# Substitutions in a nanobody directed at YciH

The target was the bacterial stress response translation initiation inhibitor YciH: MTKDTRLVYSTDPALNRKCEKCKELVSECTCEPEVDPKSYRFVAVLRIEKQGRGGKTVTVVDRLPKNELFLKNLCTTLKKKCGAGGTYSTAGKDGVIEIQGDKRETVRAVLEKEGISSKG

The starting binder was a nanobody: QVQLQESGGGLVQAGGSLRLSCAASGRNFRIYLMAWFRQTPGKEREFVAAIRSSVFPTLYADSVKGRLTISRGNAKNTVSLQMNVLKPDDTAVYYCAADVREDGVYEHYWGQGTQVTVSS

Co-folded model of the target and the binder:
Amino acid sequence: MTKDTRLVYSTDPALNRKCEKCKELVSECTCEPEVDPKSYRFVAVLRIEKQGRGGKTVTVVDRLPKNELFLKNLCTTLKKKCGAGGTYSTAGKDGVIEIQGDKRETVRAVLEKEGISSKG
Amino acid sequence: QVQLQESGGGLVQAGGSLRLSCAASGRNFRIYLMAWFRQTPGKEREFVAAIRSSVFPTLYADSVKGRLTISRGNAKNTVSLQMNVLKPDDTAVYYCAADVREDGVYEHYWGQGTQVTVSS
Repeated sequence: MTKDTRLVYSTDPALNRKCEKCKELVSECTCEPEVDPKSYRFVAVLRIEKQGRGGKTVTVVDRLPKNELFLKNLCTTLKKKCGAGGTYSTAGKDGVIEIQGDKRETVRAVLEKEGISSKG
Repeated sequence: QVQLQESGGGLVQAGGSLRLSCAASGRNFRIYLMAWFRQTPGKEREFVAAIRSSVFPTLYADSVKGRLTISRGNAKNTVSLQMNVLKPDDTAVYYCAADVREDGVYEHYWGQGTQVTVSS
């Protein structure tokens, strides 16, 4: 039984040193690569947080790739569609976007339009 | 069932340009990613470029960065690969690939390939 191998769309060449399926060096491998890199198949997690002494509501979009250009572009789109302020961060384990207010419905709609699966 | 059709290959002098196109067709599918790969005889298929929705950065192999550009085509479910300043080393069969969601399941499809030949 042949197990599918997915191509990794990464600038790190170490991820392609040996083929997982046939165990040959990548340079000698004849397996057809998968198209969908795992770094781009993720599920965003939506939640509400209260921040600061005033308990201001923010919508948090978590479990995103830690790619600066992606986060900037998505954050810009979300701020525009939600009519709200927001910011993104790569400081933690995952990329995160915060949008002021409870904007979960609008955020879900934007993510769906952009082909990003979500839950929460 | 999704079908991918490449076009635009041919013979070109070194330093010249070509534009490849790929169109996806089928029923009840949604494309998450489209990509170009290339293959010379006796070697594994090599990743060239990939594109998703506009919030995602396009991806390129280091060997083609700055010379080849992937973009969305004019028609729905179509992508192009603009190839400039072509070198004999760019001679290969170029394959279109797509990762889709079809009836709730992720599927991977390949085109039949189009030959690009760059002469000295």

The site combined helical and loop residues of the target. In the starting model, the binder's CDR2 lay against target Tyr40, Phe42, Phe70 and Ile116, its CDR1 reached target Gly115, and its framework covered target Val35.

All structures here, and all gains and losses in binding, were computed rather than measured. Each variant was built on and compared with the reference, meaning the best design up to that point. Substitutions are always in the binder, and numbering is sequential along each chain, not by an antibody scheme.

## Ile31→Leu/Val105→Pro/Tyr106→Phe

Ile31→Leu/Val105→Pro/Tyr106→Phe was predicted to improve binding and became the reference. None of the old residues had engaged the target firmly. Now the pose shifted, Leu31 in CDR1 rested on target Gly115, and Phe106 in CDR3 met target Arg41, while Pro105 made no lasting contact. The new packing probably helped, though no single substitution could be credited.

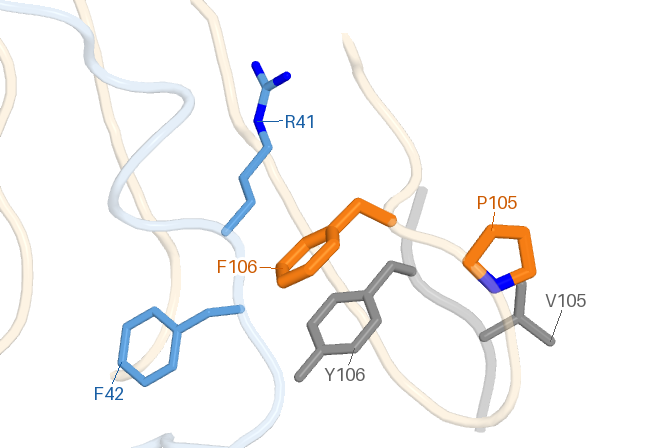
Tyr106→Phe and Val105→Pro near target Arg41 and Phe42, with old side chains gray, new ones orange and target residues blue. The close-ups each come from a single predicted structure, whose polar contacts are dashed; the discussion ignores those that don't recur across predictions.

## Arg101→Leu

Arg101→Leu in CDR3 improved predicted binding and was carried forward. The arginine had hydrogen-bonded to target Ser117, whereas the leucine lay against target Arg41. The pose moved again, and the backbones of binder Glu102 and Gly104 gained hydrogen bonds to that same Arg41. Removing a nearby positive charge may have let the loop close around it.

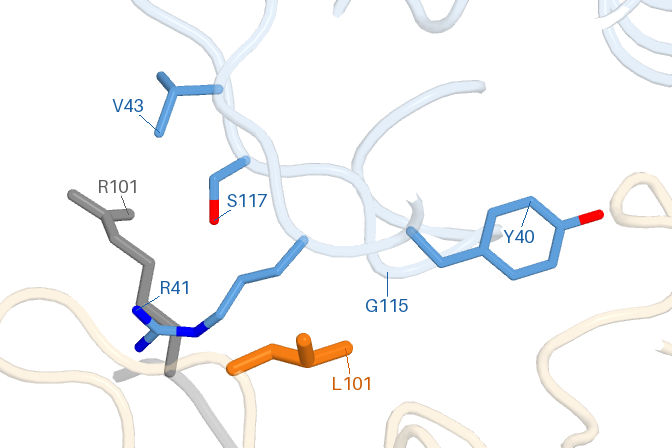
Arg101→Leu with target Tyr40, Arg41 and Ser117.

## Glu102→Arg/Glu107→Phe

A large predicted improvement followed Glu102→Arg/Glu107→Phe, making this the new reference. Binder position 102 kept its backbone hydrogen bond to target Arg41, and Phe107 settled on target Pro37, where the glutamate had found no stable partner. An aromatic ring against proline is a plausible source of the gain, but the accompanying charge changes could also have contributed.

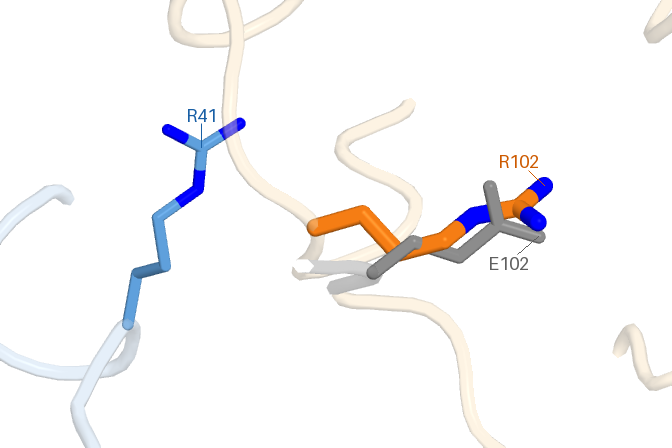
Glu102→Arg beside target Arg41.

## Val55→Leu/Phe106→Glu

Val55→Leu/Phe106→Glu was predicted to impair binding, so the reference stood. Leu55 kept the valine's contacts and added packing against target Phe70, Asn73 and Leu74. Glu106 stayed against target Lys38 and Arg41, forming a salt bridge with the lysine. These gains did not explain the loss. Elsewhere, however, binder Leu59 traded target Pro37 for Val35, and binder Asp62 approached the like-charged target Glu34, either of which may have been costly.

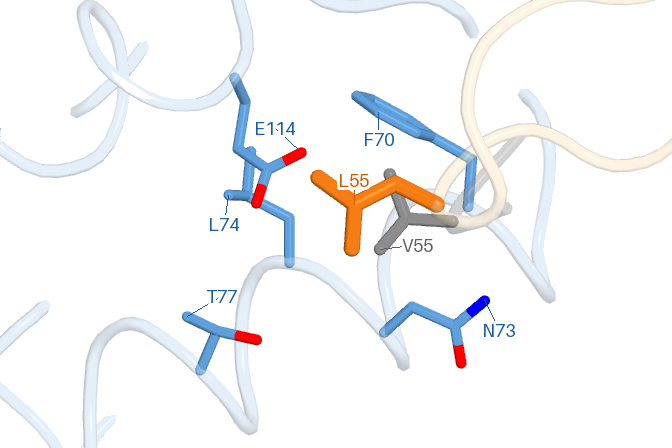
Val55→Leu among target Phe70, Asn73, Leu74 and Glu114.

## Pro57→Asn

Pro57→Asn was predicted to impair binding severely and was discarded. This CDR2 proline had lain against target Leu69 and Phe70, its backbone hydrogen-bonded to target Tyr40. The variant could not be placed reliably on the target. A polar, more flexible asparagine probably sacrificed both nonpolar contact and loop shape.

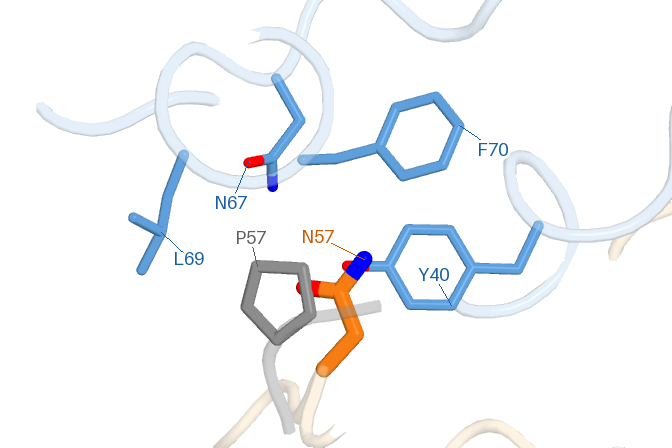
Pro57→Asn with target Tyr40, Leu69 and Phe70.

## Val55→Phe/Phe106→Tyr/Phe107→Glu

With Val55→Phe/Phe106→Tyr/Phe107→Glu, predicted binding fell sharply, and the reference was retained. No dependable pose emerged. Phe55 may have crowded target Asn73 and Glu114, Tyr106 added a hydroxyl near target Lys38 and Arg41, and Glu107 removed the ring from target Pro37. Their effects could not be separated.

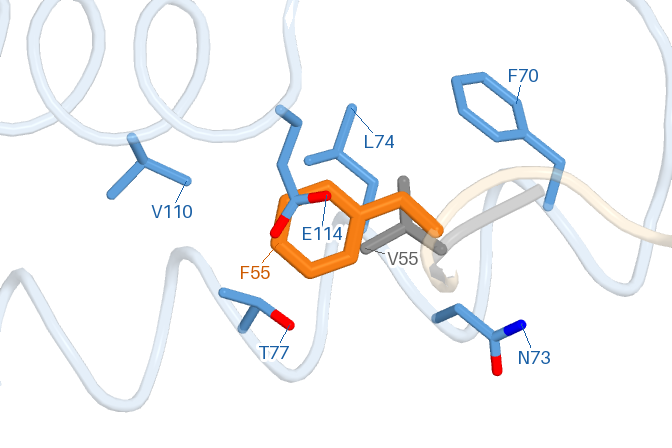
Val55→Phe near target Phe70, Asn73 and Glu114.

## Arg30→Tyr/Leu31→Tyr

Arg30→Tyr/Leu31→Tyr was predicted to impair binding greatly and was not kept. Arg30 had hydrogen-bonded to the backbone of target Lys113. In a shifted pose, Tyr30 lay against target Lys113 and Glu114 and hydrogen-bonded to the latter, while Tyr31 remained on target Gly115. The contacts offered no clear explanation, although two bulky rings might have unsettled the overall fit.

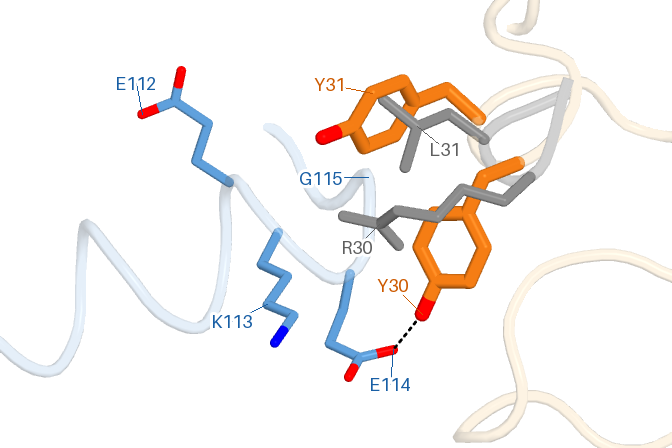
Arg30→Tyr and Leu31→Tyr along target Lys113, Glu114 and Gly115.

## Ser54→Arg/Val55→Glu/Phe56→Tyr

Ser54→Arg/Val55→Glu/Phe56→Tyr brought a large predicted loss and was dropped, its binding mode unresolved. Ser54 had only grazed the target, but Val55 had touched target Glu114, where another acid would likely be repelled. Phe56 had occupied a pocket formed by target Tyr40, Phe42, Phe70 and Ile116, probably a poor place for a hydroxyl.

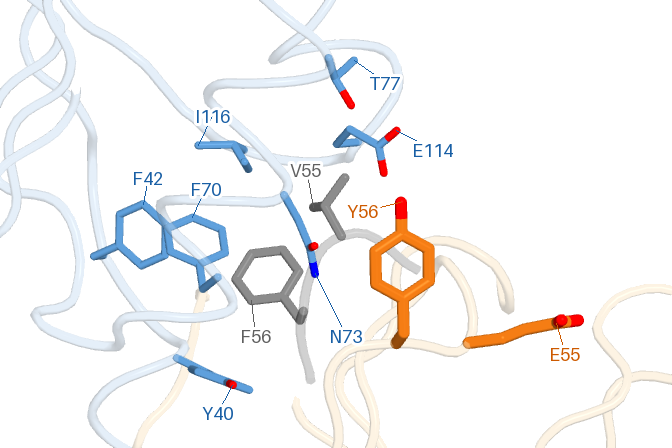
Val55→Glu and Phe56→Tyr with target Tyr40, Phe42, Phe70 and Glu114.

## Leu33→Phe/Phe56→Leu

Leu33→Phe/Phe56→Leu strongly impaired modelled binding, leaving the reference unchanged. Both original side chains had touched target Tyr40, and the variant gave no trustworthy complex. Enlarging one residue may have caused crowding, while shrinking the other may have underfilled the pocket.

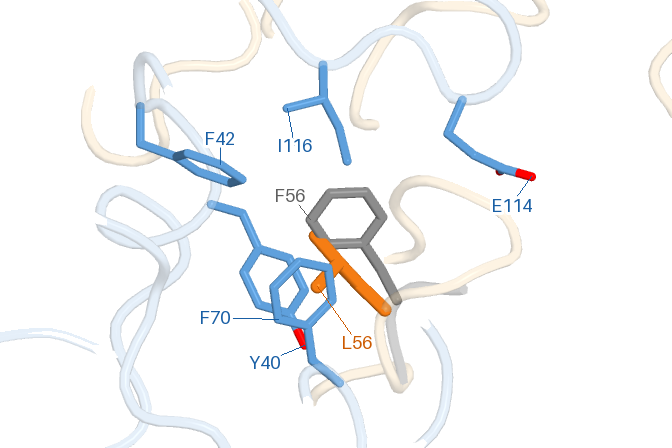
Phe56→Leu among target Tyr40, Phe42, Phe70 and Ile116.

## Phe56→Leu/Arg102→Gly

Phe56→Leu/Arg102→Gly was also predicted to impair binding heavily and was set aside, with its pose uncertain. Glycine could in principle keep the backbone bond to target Arg41, but might loosen CDR3. The recurrence of Leu56 cast suspicion on the missing aromatic ring, although that substitution was never tested alone.

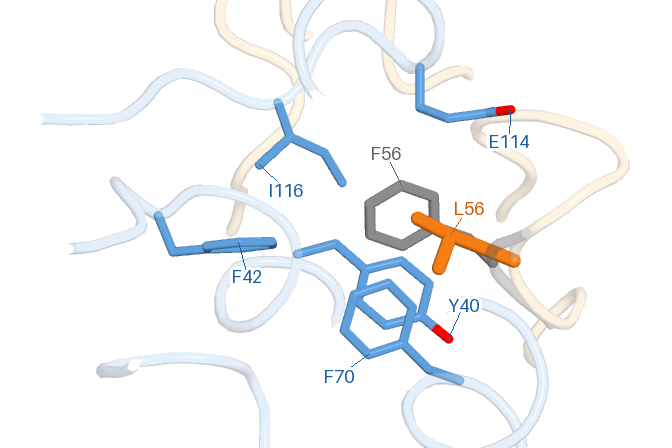
Phe56→Leu facing target Phe42, Phe70 and Ile116.

## Pro57→Arg/Gly104→Ser

Predicted binding was far weaker after Pro57→Arg/Gly104→Ser, and neither substitution was kept. No credible arrangement was found. Arginine brought a long, charged chain to nonpolar target Leu69 and Phe70, while serine may have distorted the backbone that bonded to target Arg41. Judging from Pro57→Asn, losing the proline could have been enough.

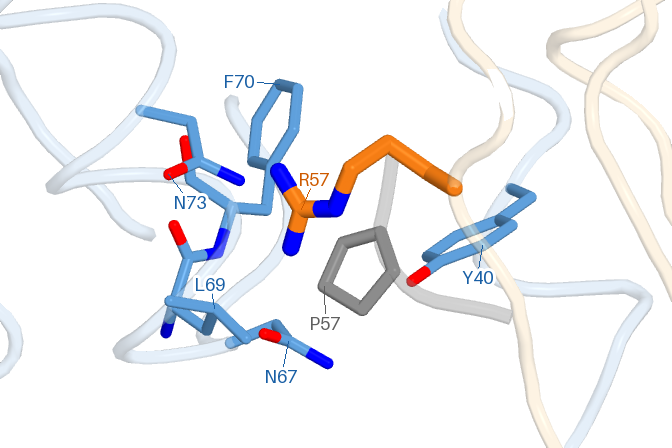
Pro57→Arg near target Tyr40, Leu69 and Phe70.

## Phe56→Trp

Phe56→Trp alone was predicted to impair binding drastically and was rejected. The phenylalanine's contacts with target Tyr40, Phe42, Phe70 and Ile116 gave way to an ill-defined complex. Aromatic character was apparently insufficient, and the larger indole probably did not fit the pocket.

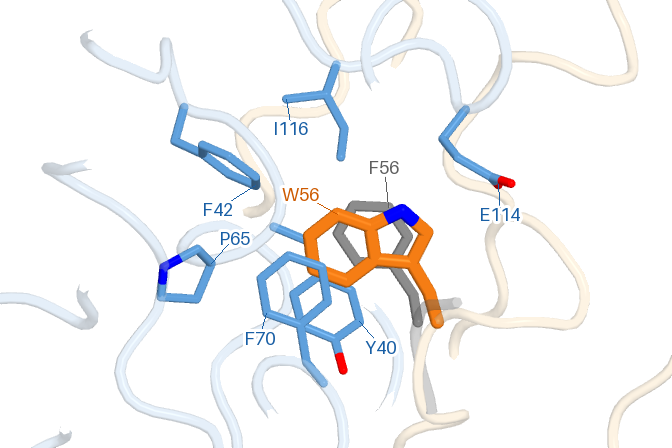
Phe56→Trp with target Tyr40, Phe42, Phe70 and Ile116.

## Leu33→Trp/Arg52→Val

Leu33→Trp/Arg52→Val caused a steep drop in predicted binding and went no further. Its placement was unreliable. Arg52 had hydrogen-bonded to the backbones of target Tyr40 and Gly115, bridging two parts of the site as a valine side chain cannot. Tryptophan may also have been too large for the leucine's place against target Tyr40.

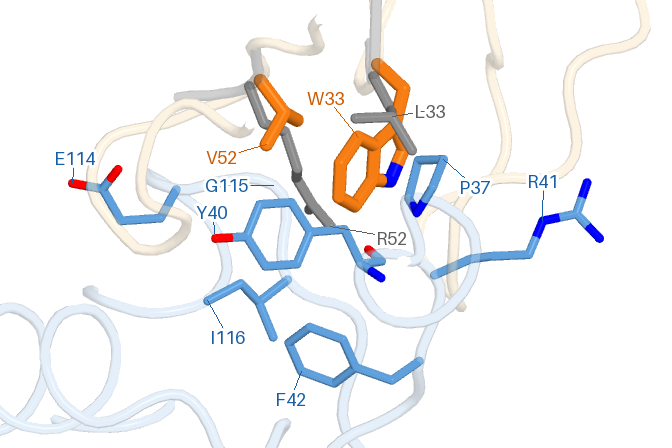
Leu33→Trp and Arg52→Val near target Tyr40, Arg41 and Gly115.

## Leu59→Tyr

Leu59→Tyr was predicted to impair binding markedly, so leucine stayed. It had nestled against target Pro37 and Tyr40, whereas the tyrosine variant found no convincing pose. This spot seemed to suit a compact aliphatic group better than a long ring with a polar tip.

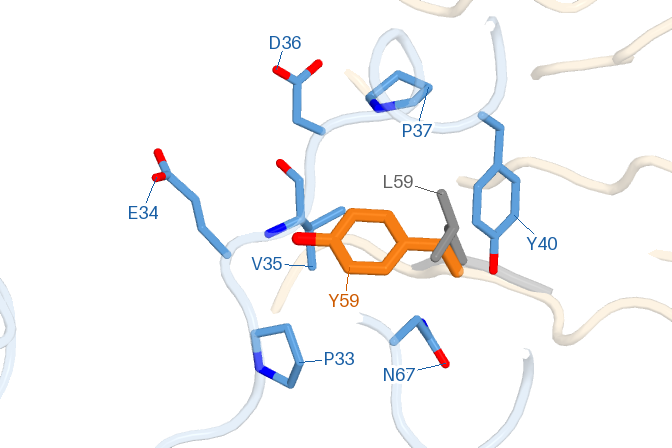
Leu59→Tyr beside target Val35, Pro37 and Tyr40.

## Asp99→Glu/Arg102→Asn/Phe106→Ile

Asp99→Glu/Arg102→Asn/Phe106→Ile greatly impaired computed binding and was not adopted. Glu99 preserved the salt bridge to target Arg41 but lost the aspartate's packing against it. Asn102 bonded to the backbone of target Phe42 instead of to Arg41, and binder Leu101 also left that arginine. Although Ile106 still touched target Lys38 and Arg41, the enclosure around Arg41 appeared to have loosened.

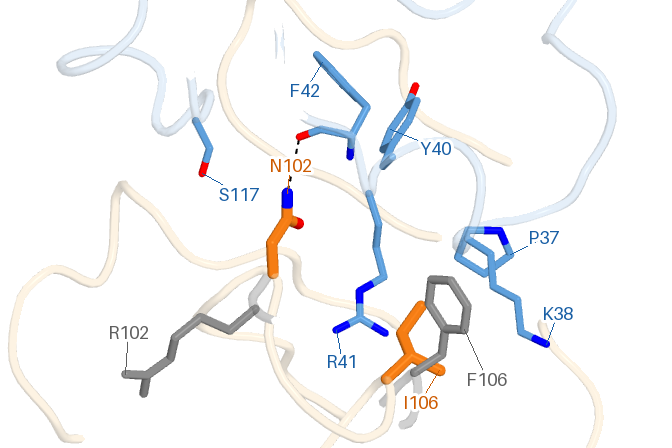
Arg102→Asn and Phe106→Ile with target Lys38, Arg41 and Phe42.

## Phe106→Gln

For Phe106→Gln, the prediction was a large loss of binding, and the reference held. The ring had lain against target Lys38 and Arg41, which glutamine hardly reached. Those long side chains probably favored a broad packing surface. The earlier Glu106 variant had kept that packing and added a salt bridge, perhaps explaining its milder loss.

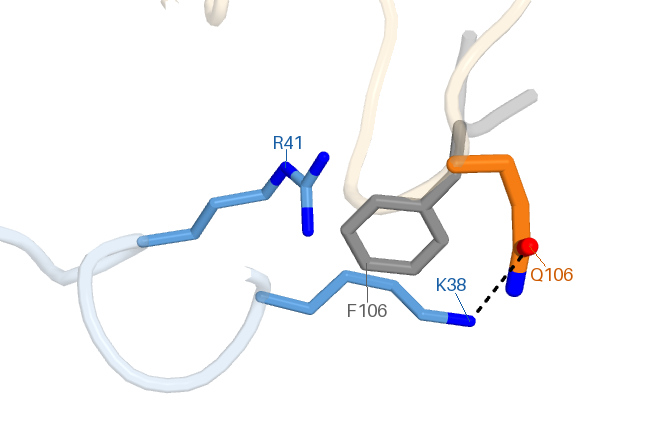
Phe106→Gln beside target Lys38 and Arg41.

## Leu31→Ile/Phe56→Pro/Pro105→Ala

Leu31→Ile/Phe56→Pro/Pro105→Ala was predicted to impair binding severely and was discarded without an interpretable pose. In the reference, Leu31 touched target Gly115 and the Pro105 backbone bonded to target Arg41. Either contact may have suffered, but Pro56 was the likeliest cause, since it removed the pocket-filling ring and constrained the backbone.

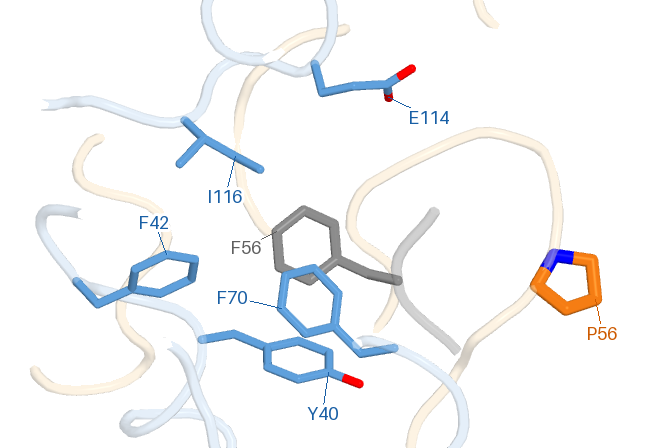
Phe56→Pro among target Tyr40, Phe42, Phe70 and Ile116.

## Leu31→Gln/Pro57→Val/Leu101→Asp

Leu31→Gln/Pro57→Val/Leu101→Asp left predicted binding much weaker and was not retained. New contacts could not be assigned with confidence. Polar residues replaced the leucines on target Gly115 and Arg41, and valine lacked the ring that had met target Leu69 and Phe70. Any attraction between Asp101 and target Arg41 apparently failed to compensate.

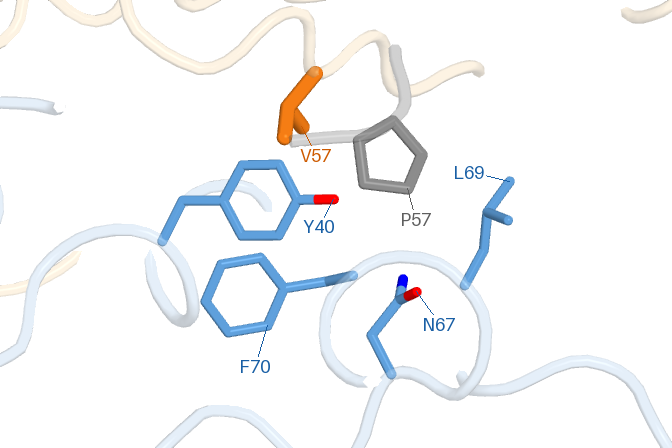
Pro57→Val with target Tyr40, Leu69 and Phe70.

## The resulting design and the target's preferences

The best design carried Ile31→Leu/Arg101→Leu/Glu102→Arg/Val105→Pro/Tyr106→Phe/Glu107→Phe. It had a confidently modelled interface and was predicted to bind far better than the start.

Its sequence was: QVQLQESGGGLVQAGGSLRLSCAASGRNFRLYLMAWFRQTPGKEREFVAAIRSSVFPTLYADSVKGRLTISRGNAKNTVSLQMNVLKPDDTAVYYCAADVLRDGPFFHYWGQGTQVTVSS

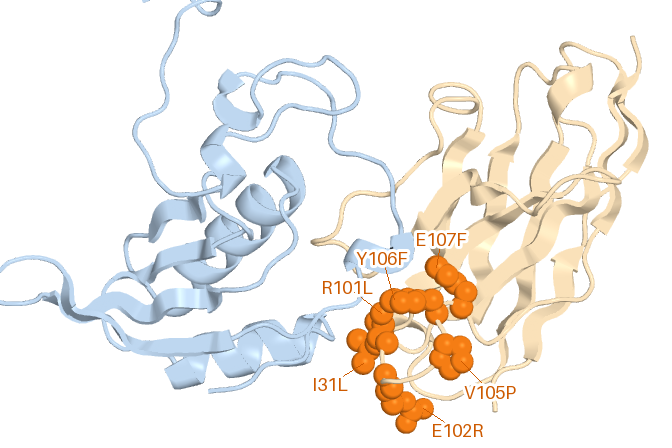
The whole complex, with the target pale blue, the binder pale orange and side chains differing from the start as orange spheres.

The predictions favored keeping CDR2 intact, with Phe56 in the target's hydrophobic pocket, Pro57 against target Leu69 and Phe70, and Leu59 on target Pro37 and Tyr40. Single substitutions supported each choice. Binder Arg52 and Ser53 supplied hydrogen bonds alongside, though their contributions were not isolated.

In CDR3, the predictions favored surrounding target Arg41 with a salt bridge from Asp99, nonpolar packing from Leu101 and Phe106, and backbone hydrogen bonds from positions 102, 104 and 105. Binder Phe107 on target Pro37 and binder Leu31 on target Gly115 extended the interface, with support only from combined substitutions.

The models argued against larger rings at binder positions 56 and 59, replacing Pro57, arginine at 101 and glutamine at 106. They favored a snug nonpolar fit, and an added salt bridge or extra contacts did not ensure better predicted binding.